# Recognition of an acyl carrier protein by an antibody Fv

The starting design is an antibody Fv, a pair of heavy and light variable domains, with no well-defined position on its target, an acyl carrier protein from Hyphomicrobiales. All structures and effects described here are computed rather than measured.

Target sequence: MNDVPTVTLDAVREWMIGYVSSTLEIPREVAAPDATFDTYGLDSAEGVIMAGVIEEEFGIEIDPAVFFEDPTINGVAAVVVRLRREQTGG

Starting design: VH: QVQLQQSGAELVKPGASVKISCKASGVTFTRYYINWVKQRPGKGLEWIGQIKPSDGSTNYNGKFKGKATLTADKSSSTAYMQLSSLSSEDSAVYFCARPQGASRRFIGAYWGQGTSVTVSS VL: DIQMTQTTSSLSASLGDRVTISCRASQDVGLLFNWYQQKPDGTVKLLIYYIAYLKSGVPSRFSGSGSGTDYSLTISNLEQEDIATYFCQQGYNSPATFGGGTKLEIK

Folding the sequences together gives this model.
């Protein structure tokens, strides 16, 4: 019997705000979920690293290229929730 | 306590080279960029470049390419800047600084005390 | 390179005064704008980062504001220890660049 935990958009957003703010050592308010990563200085190299951490945290495979379609915490979180559902049923 | 301790003042002749050290203590060294900043008397602050000790990657202000060479020694938690082909324009105080976070966009939340370099003929 | 301009190079004020130091960037620098304090003995410290956030241990009489190209550092209730030179700095584009500094003196 497989029991795959559900991942919510709110849970992914909160996780990402925590990750970005701790990685950059900035106030959580600066890592606004609708602000582009460039606005607060999250570089593409840091974004690639974050993609790998997201794969481990949420048990998914994610093509980093999707980060450039909507380069915000909201945009990435929506992709993570979709991929989690598609790849694991959770 | 985060501390950056720089090597002492240098008096050097034109055309020589000098190597300045910056030793970090009380802080994780390897994943943070160490930045170097120049201050000439009567001039403001100029960013020279940065090094990430974990992999040795560097970014330089183009103005200082060929003048400054940045290296780091992880085992001693020490960053180095070598200045080559010294001229009177290189006489300045040089600071090392470590940012608050790991981003390459931050310069300095913690600063060394500065190293005075005097180039005299 | 992004040029950072502090047109006031020197400023005199009295203890207890409210002082504002201005900085203009040659282009929008997003949130990547900081203020540094350099004491007369040459020591440098970060004062404000991301335009308006005080570094830990910085007194609340310091505040930062601005957006786009125009930024300000305000010191309320000026104290003797605030004698220093104040530098603005952008981290938006490489190379990072600093303003020319504003030296604050007490009358």

Binder residues carry the prefix H: or L: for the heavy or light chain, and target residues have none. Numbering runs sequentially along each chain and follows no antibody scheme. Each variant is made from, and compared with, the best design so far, called the reference.

## H:A102Y/H:S103T/L:L32F

Predicted effect on affinity, H:A102Y/H:S103T/L:L32F: beneficial. The Fv now takes up a definite position. In CDR-H3, H:Y102 forms a backbone-to-backbone hydrogen bond with T23 and rests against E46, while H:T103 grazes L24 and G41. In CDR-L1, L:F32 lies against Y40 and G41. The added aromatic surface may help seat both chains, although no edit can be credited individually. All three carry forward into the new reference.

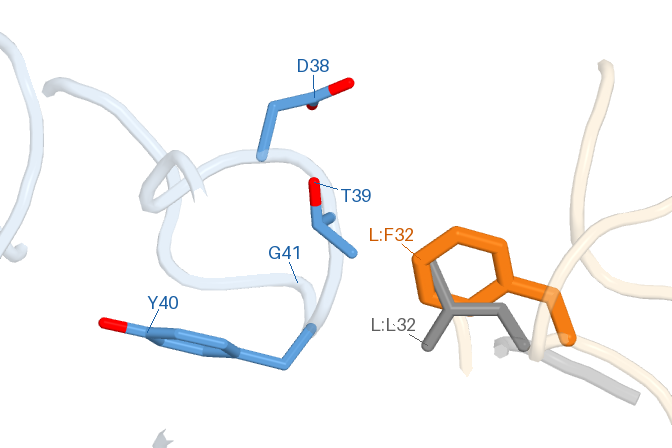
L:L32F beside target D38, T39, Y40 and G41, with the old side chain in gray, the new one in orange and target residues in blue. Only one of the repeated predictions is pictured each time, with dashes for its possible hydrogen bonds; the text goes by what most predictions agree on, which may be fewer bonds.

## H:Y32W/H:R98D

If you make H:Y32W/H:R98D in this binder, predicted binding goes down sharply. In the reference, H:Y32 of CDR-H1 hydrogen-bonds to E25, a target loop residue that H:R98 of CDR-H3 just brushes. The variant cannot be placed reliably. Tryptophan removes the phenolic hydroxyl, and aspartate puts negative charge near a carboxylate, so either could be responsible. Neither is kept.

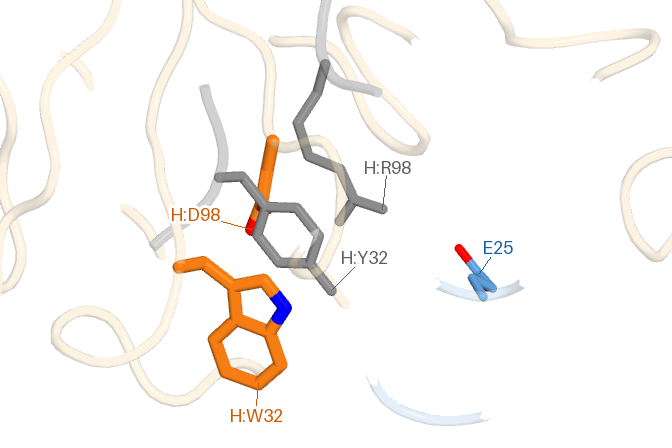
H:Y32W and H:R98D near target E25.

## H:R31F/H:Y32R/L:L31G

In silico, the affinity of H:R31F/H:Y32R/L:L31G falls far below that of the reference. Before these edits, H:R31 in CDR-H1 forms a salt bridge with E46 and leans on I49, H:Y32 bonds to E25, and L:L31 in CDR-L1 contacts Y40. Afterward, no clear binding mode remains. Phenylalanine cannot pair with an acid and glycine has no side chain to pack, both plausible costs. The reference stands.

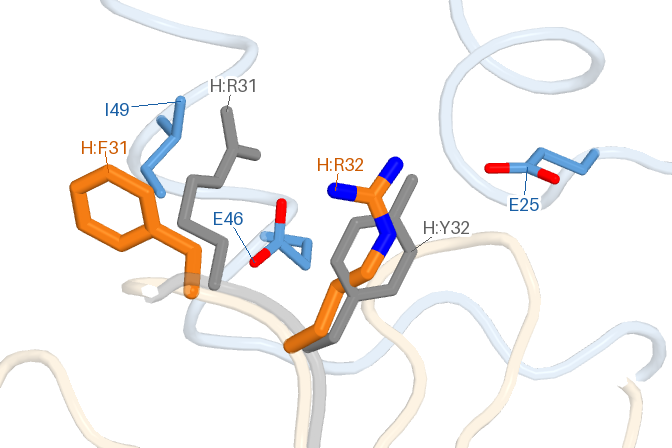
H:R31F and H:Y32R overlaid on the reference pose, with target E25, E46 and I49.

## H:Q100S/L:L31A

The expected effect of H:Q100S/L:L31A on affinity is strongly detrimental. H:Q100, in CDR-H3, lies along E25 and hydrogen-bonds to its backbone, while L:L31 meets Y40. Both replacements are shorter and may fail to reach those partners. The variant's placement is uncertain, and it is set aside.

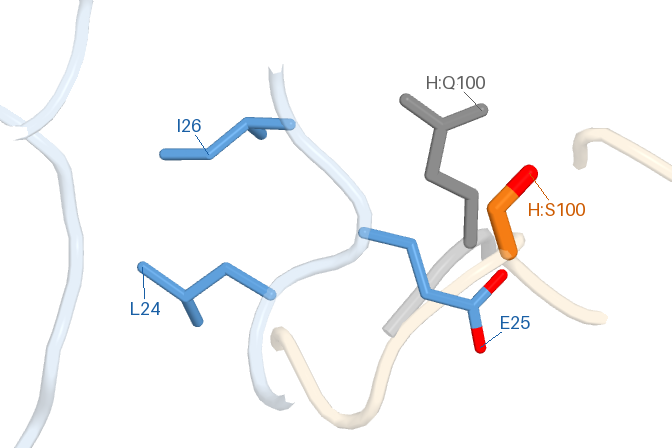
H:Q100S overlaid on the reference pose, with target L24, E25 and I26.

## L:Y53L

With L:Y53L alone, modelled binding drops steeply. The tyrosine, in CDR-L2, covers P27 and V30, whereas the leucine variant has no dependable pose. Aromatic rings often stack well on proline, and a branched aliphatic group may be a poor substitute despite being hydrophobic. Tyrosine stays.

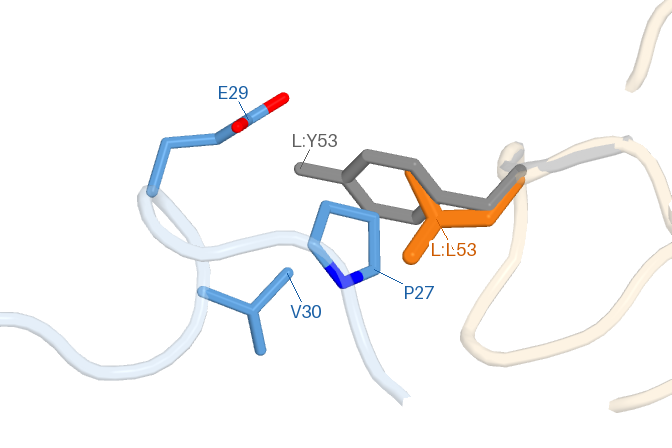
L:Y53L overlaid on the reference pose, with target P27, E29 and V30.

## H:R98Y

The computed affinity of H:R98Y declines greatly relative to the reference. H:R98 makes only glancing contact with E25, yet replacing it leaves the complex unresolved. That contact does not explain so large a loss. Since both tyrosine and the earlier aspartate remove a positive charge, arginine may help through electrostatics or by supporting the base of CDR-H3. It is retained.

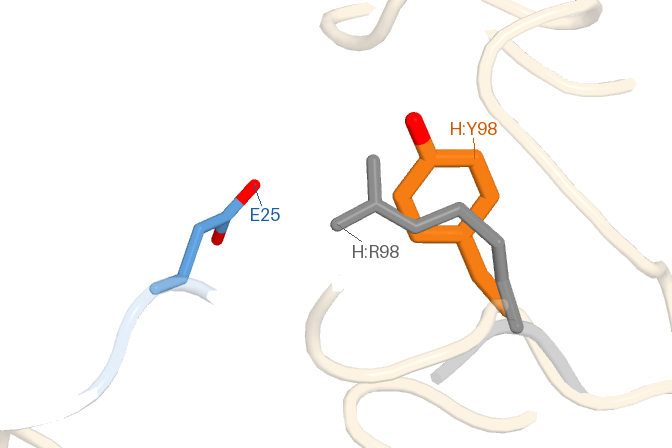
H:R98Y overlaid on the reference pose, near target E25.

## H:Q100G/H:Y102L/L:F32L

Predicted effect on affinity, H:Q100G/H:Y102L/L:F32L: severely detrimental. The edits remove the glutamine that holds the E25 backbone, the ring against E46, and the ring against Y40 and G41. Glycine may also loosen CDR-H3. No convincing pose emerges and the individual costs cannot be separated, so all that follows is that the combination is unfavorable. The reference is unchanged.

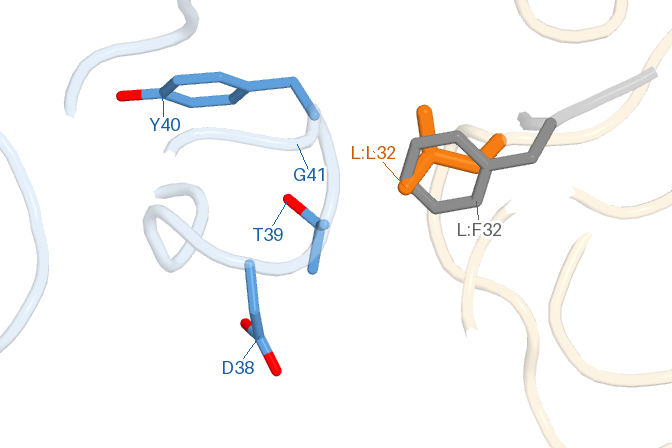
L:F32L beside target D38, T39, Y40 and G41.

## H:Q100K/L:L31W

If you make H:Q100K/L:L31W, predicted binding goes up sharply. H:K100 gives up glutamine's hydrogen bond to the E25 backbone but still lies against that residue, where positive charge plausibly helps even without a salt bridge. L:W31 sets its broad ring on the helical residues E29 and V30, whereas leucine contacted Y40.

Contacts also shift elsewhere. D43 gains a hydrogen bond and packing from H:Y33 and a salt bridge from H:K52. Meanwhile, the H:Y32 bond to E25 disappears, L:F32 leaves G41, and L:Y49 leaves P27. The benefit may lie partly in this rearrangement and cannot be assigned to either edit. The pair enters the new reference.

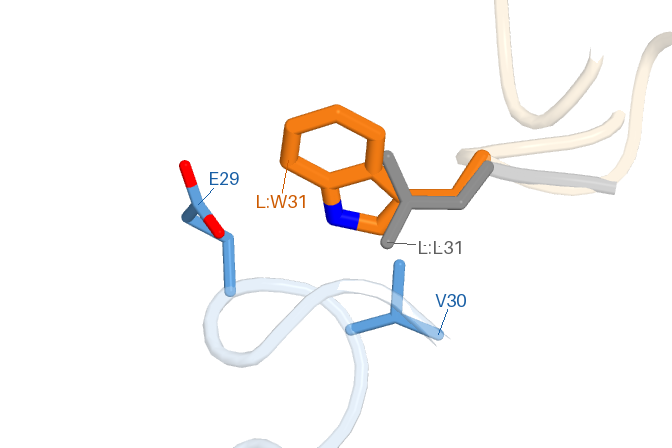
L:L31W with target E29 and V30, the previous binder overlaid on the new pose.

## H:K100W

In silico, H:K100W has much lower affinity than the reference. Lysine rests against E25, but with tryptophan the Fv has no settled position. A rigid, neutral indole probably suits this acidic spot less than a slender chain with a polar tip, a description that fits both lysine and the earlier glutamine. Lysine remains.

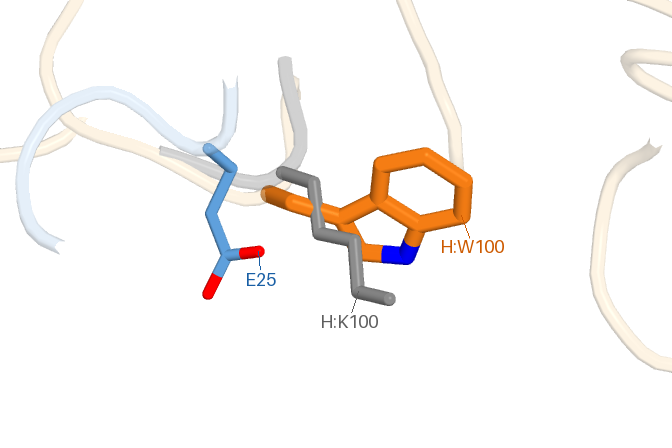
H:K100W beside target E25.

## H:Y102T

Expected effect on affinity, H:Y102T: detrimental. In the current reference, H:Y102 packs against T23 and E46 and shares a backbone hydrogen bond with T23. Threonine preserves that bond and the E46 packing, and adds hydrogen bonds to E46 and the T23 backbone, but loses the packing on T23. Polar groups must shed water to bond, so the additions may be worth less than the ring's surface. The edit is dropped.

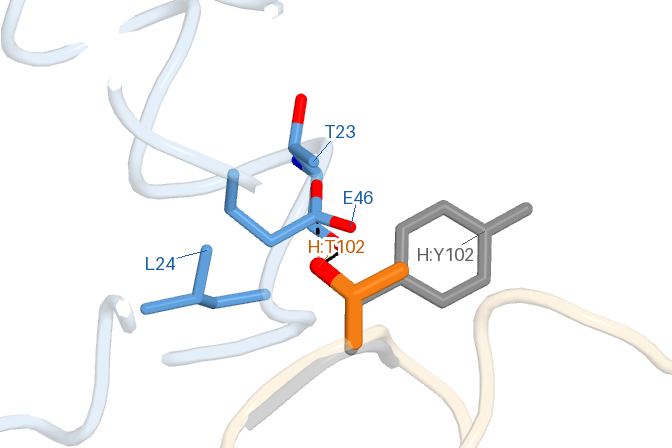
H:Y102T with target T23, L24 and E46.

## H:R105I/L:F32Y/L:Y53F

Making H:R105I/L:F32Y/L:Y53F sends predicted binding far down. In the reference, H:R105 of CDR-H3 forms a salt bridge with D38, hydrogen-bonds to the D38 and T39 backbone, and lies against Y40. L:F32 nestles among V30, T39 and Y40, and L:Y53 covers P27 while bonding to E29. The edits strip polar groups from H:R105 and L:Y53 and add a hydroxyl to a packed ring. Any of these might explain why the pose becomes indeterminate, and none carries forward.

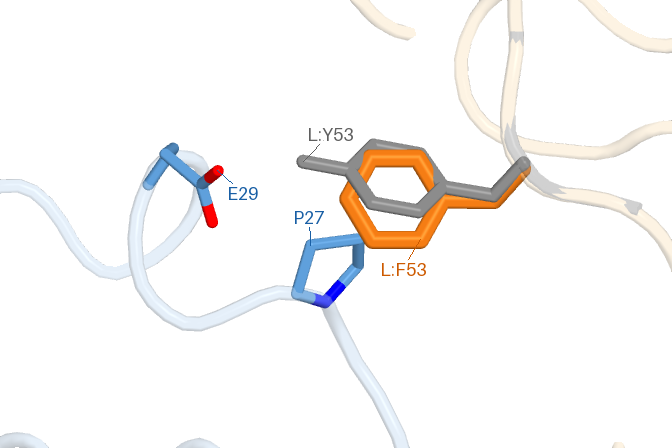
L:Y53F overlaid on the reference pose, with target P27 and E29.

## L:Y50F

The modelled affinity of L:Y50F declines steeply relative to the reference. This CDR-L2 ring sits on I26, P27 and V30 whether it is tyrosine or phenylalanine, so the contacts do not explain the result. The hydroxyl appears to matter despite having no identified hydrogen bond to the target, and tyrosine is kept.

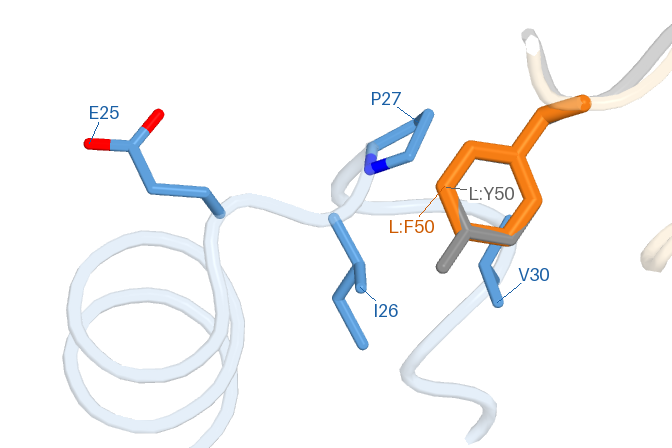
L:Y50F with target E25, I26, P27 and V30.

## H:Y102N

The predicted effect of H:Y102N on affinity is detrimental. Asparagine maintains the backbone bond with T23 and the contact with E46 but, like threonine, no longer packs against T23. Together these variants suggest that smaller residues can supply the backbone pairing, while the ring adds useful coverage. The reference keeps H:Y102.

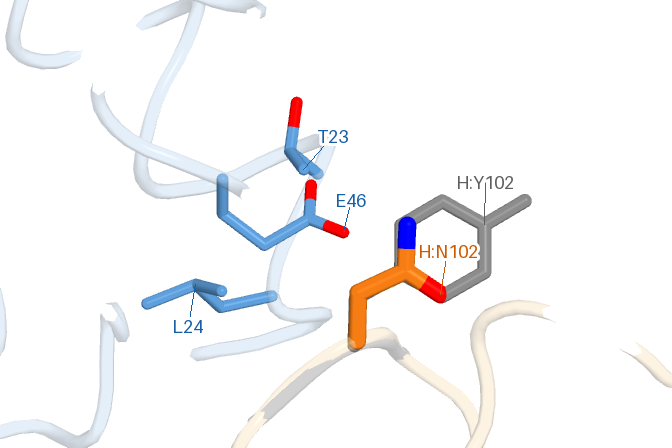
H:Y102N with target T23, L24 and E46.

## H:Y33F/H:K52M

If you make H:Y33F/H:K52M, computed binding goes down greatly. H:Y33 in CDR-H1 touches and hydrogen-bonds to D43, and H:K52 in CDR-H2 forms salt bridges with D43 and E46. The replacements roughly preserve shape while removing the hydroxyl and the charge, and the variant lacks a reliable pose. These acids therefore seem to need polar partners, though the share of each edit is unknown. Both are discarded.

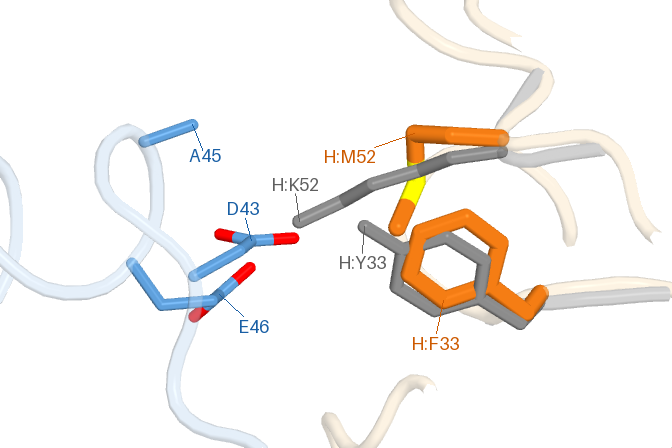
H:Y33F and H:K52M overlaid on the reference pose, with target D43, A45 and E46.

## H:T103L

In silico, the affinity of H:T103L falls far short of the reference. Threonine fits against L24 and hydrogen-bonds to the Y40 backbone. Leucine is larger and has no hydroxyl, so crowding or a lost bond could account for the absence of a clear binding mode. Threonine stays.

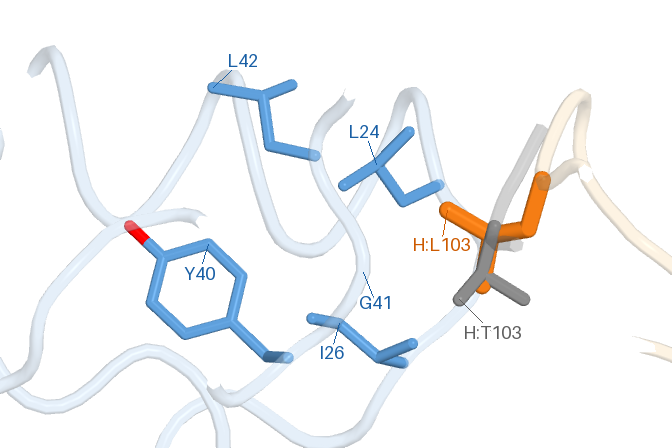
H:T103L among target L24, I26, Y40, G41 and L42.

## H:R105K

Predicted effect on affinity, H:R105K: beneficial. Lysine gives up arginine's salt bridge and backbone hydrogen bond with D38. It keeps the bond to the T39 backbone and extends its packing from Y40 to T39 and G41. Nearby, H:R104 gains contact with D43, while H:Y102 loses its packing on T23, which is evidently dispensable here. The slimmer cation may let CDR-H3 settle more closely along this stretch. This variant becomes the reference.

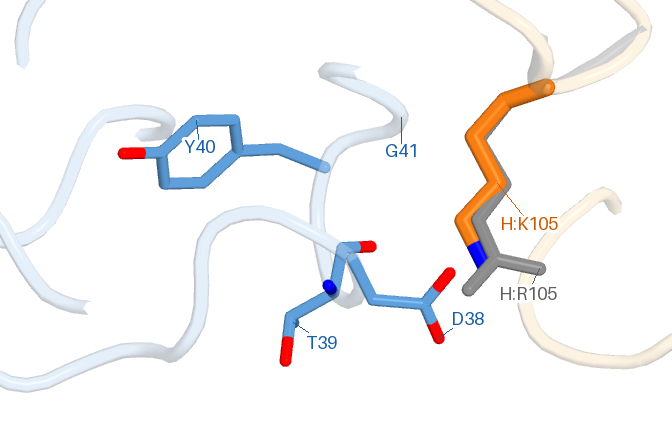
H:R105K with target D38, T39, Y40 and G41.

## L:F32K/L:Y53N

With L:F32K/L:Y53N, expected binding drops sharply. Lysine puts a charge where phenylalanine fits among V30, T39 and Y40. Asparagine lacks the ring that covers P27 and is probably too short to bond to E29. The variant has no trustworthy placement, consistent with a need for at least one of these rings, and is not adopted.

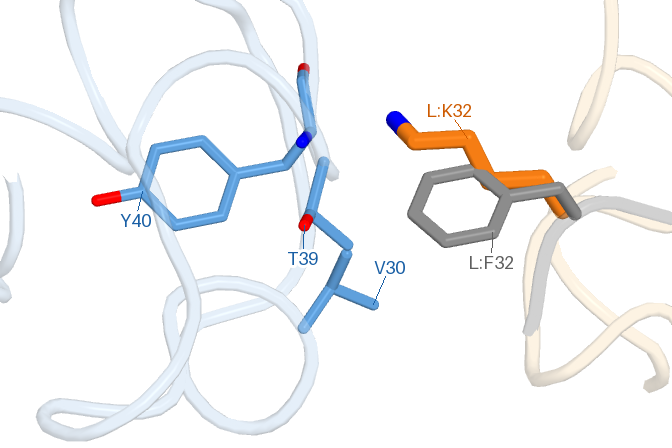
L:F32K overlaid on the reference pose, with target V30, T39 and Y40.

## The final design

The best design combines H:Q100K/H:A102Y/H:S103T/H:R105K with L:L31W/L:L32F. Its interface is modelled with confidence, and it is predicted to bind far better than the starting Fv.

Final design: VH: QVQLQQSGAELVKPGASVKISCKASGVTFTRYYINWVKQRPGKGLEWIGQIKPSDGSTNYNGKFKGKATLTADKSSSTAYMQLSSLSSEDSAVYFCARPKGYTRKFIGAYWGQGTSVTVSS VL: DIQMTQTTSSLSASLGDRVTISCRASQDVGWFFNWYQQKPDGTVKLLIYYIAYLKSGVPSRFSGSGSGTDYSLTISNLEQEDIATYFCQQGYNSPATFGGGTKLEIK

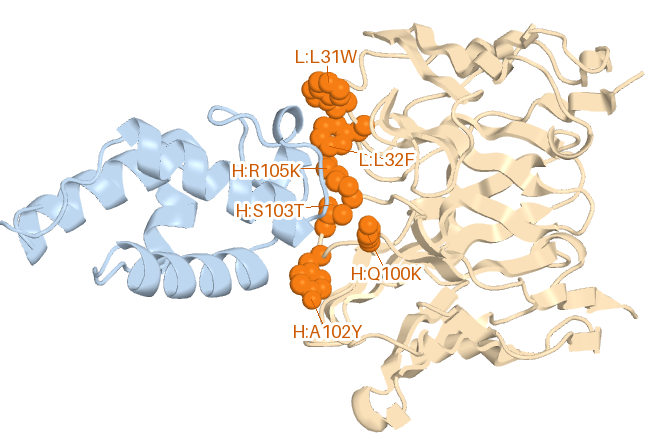
The final complex, with the target in pale blue, the binder in pale orange and side chains that differ from the start as orange spheres.

## What this target wants from a binder

The predictions favor cations and hydrogen-bond donors opposite the target's acids: H:R31 at E46, H:K52 between D43 and E46, H:Y33 at D43, H:K100 along E25, and H:R104 at D38. Arginine is also preferred at H:98 despite its marginal contact.

Within CDR-H3, they favor hydrogen bonds to the target's backbone, from H:Y102 to T23, H:T103 to Y40, H:R104 to G41 and H:K105 to T39. Side chains still matter here: tyrosine outperforms threonine and asparagine at H:102, small polar threonine outperforms leucine at H:103, and lysine outperforms arginine at H:105.

On the light chain, the favored surface is aromatic. L:W31, L:F32, L:Y50 and L:Y53 together cover I26, P27, E29, V30, T39 and Y40, with tyrosine preferred over phenylalanine at L:50 and over leucine at L:53.

The predictions argue against a bulky ring at H:100 and, on the evidence of combined edits, against shortening H:100 and L:31, replacing L:F32, or offering nonpolar partners to D43 and E46. An extra hydrogen bond or salt bridge does not by itself ensure better predicted binding, and the favored designs pair their polar contacts with close packing.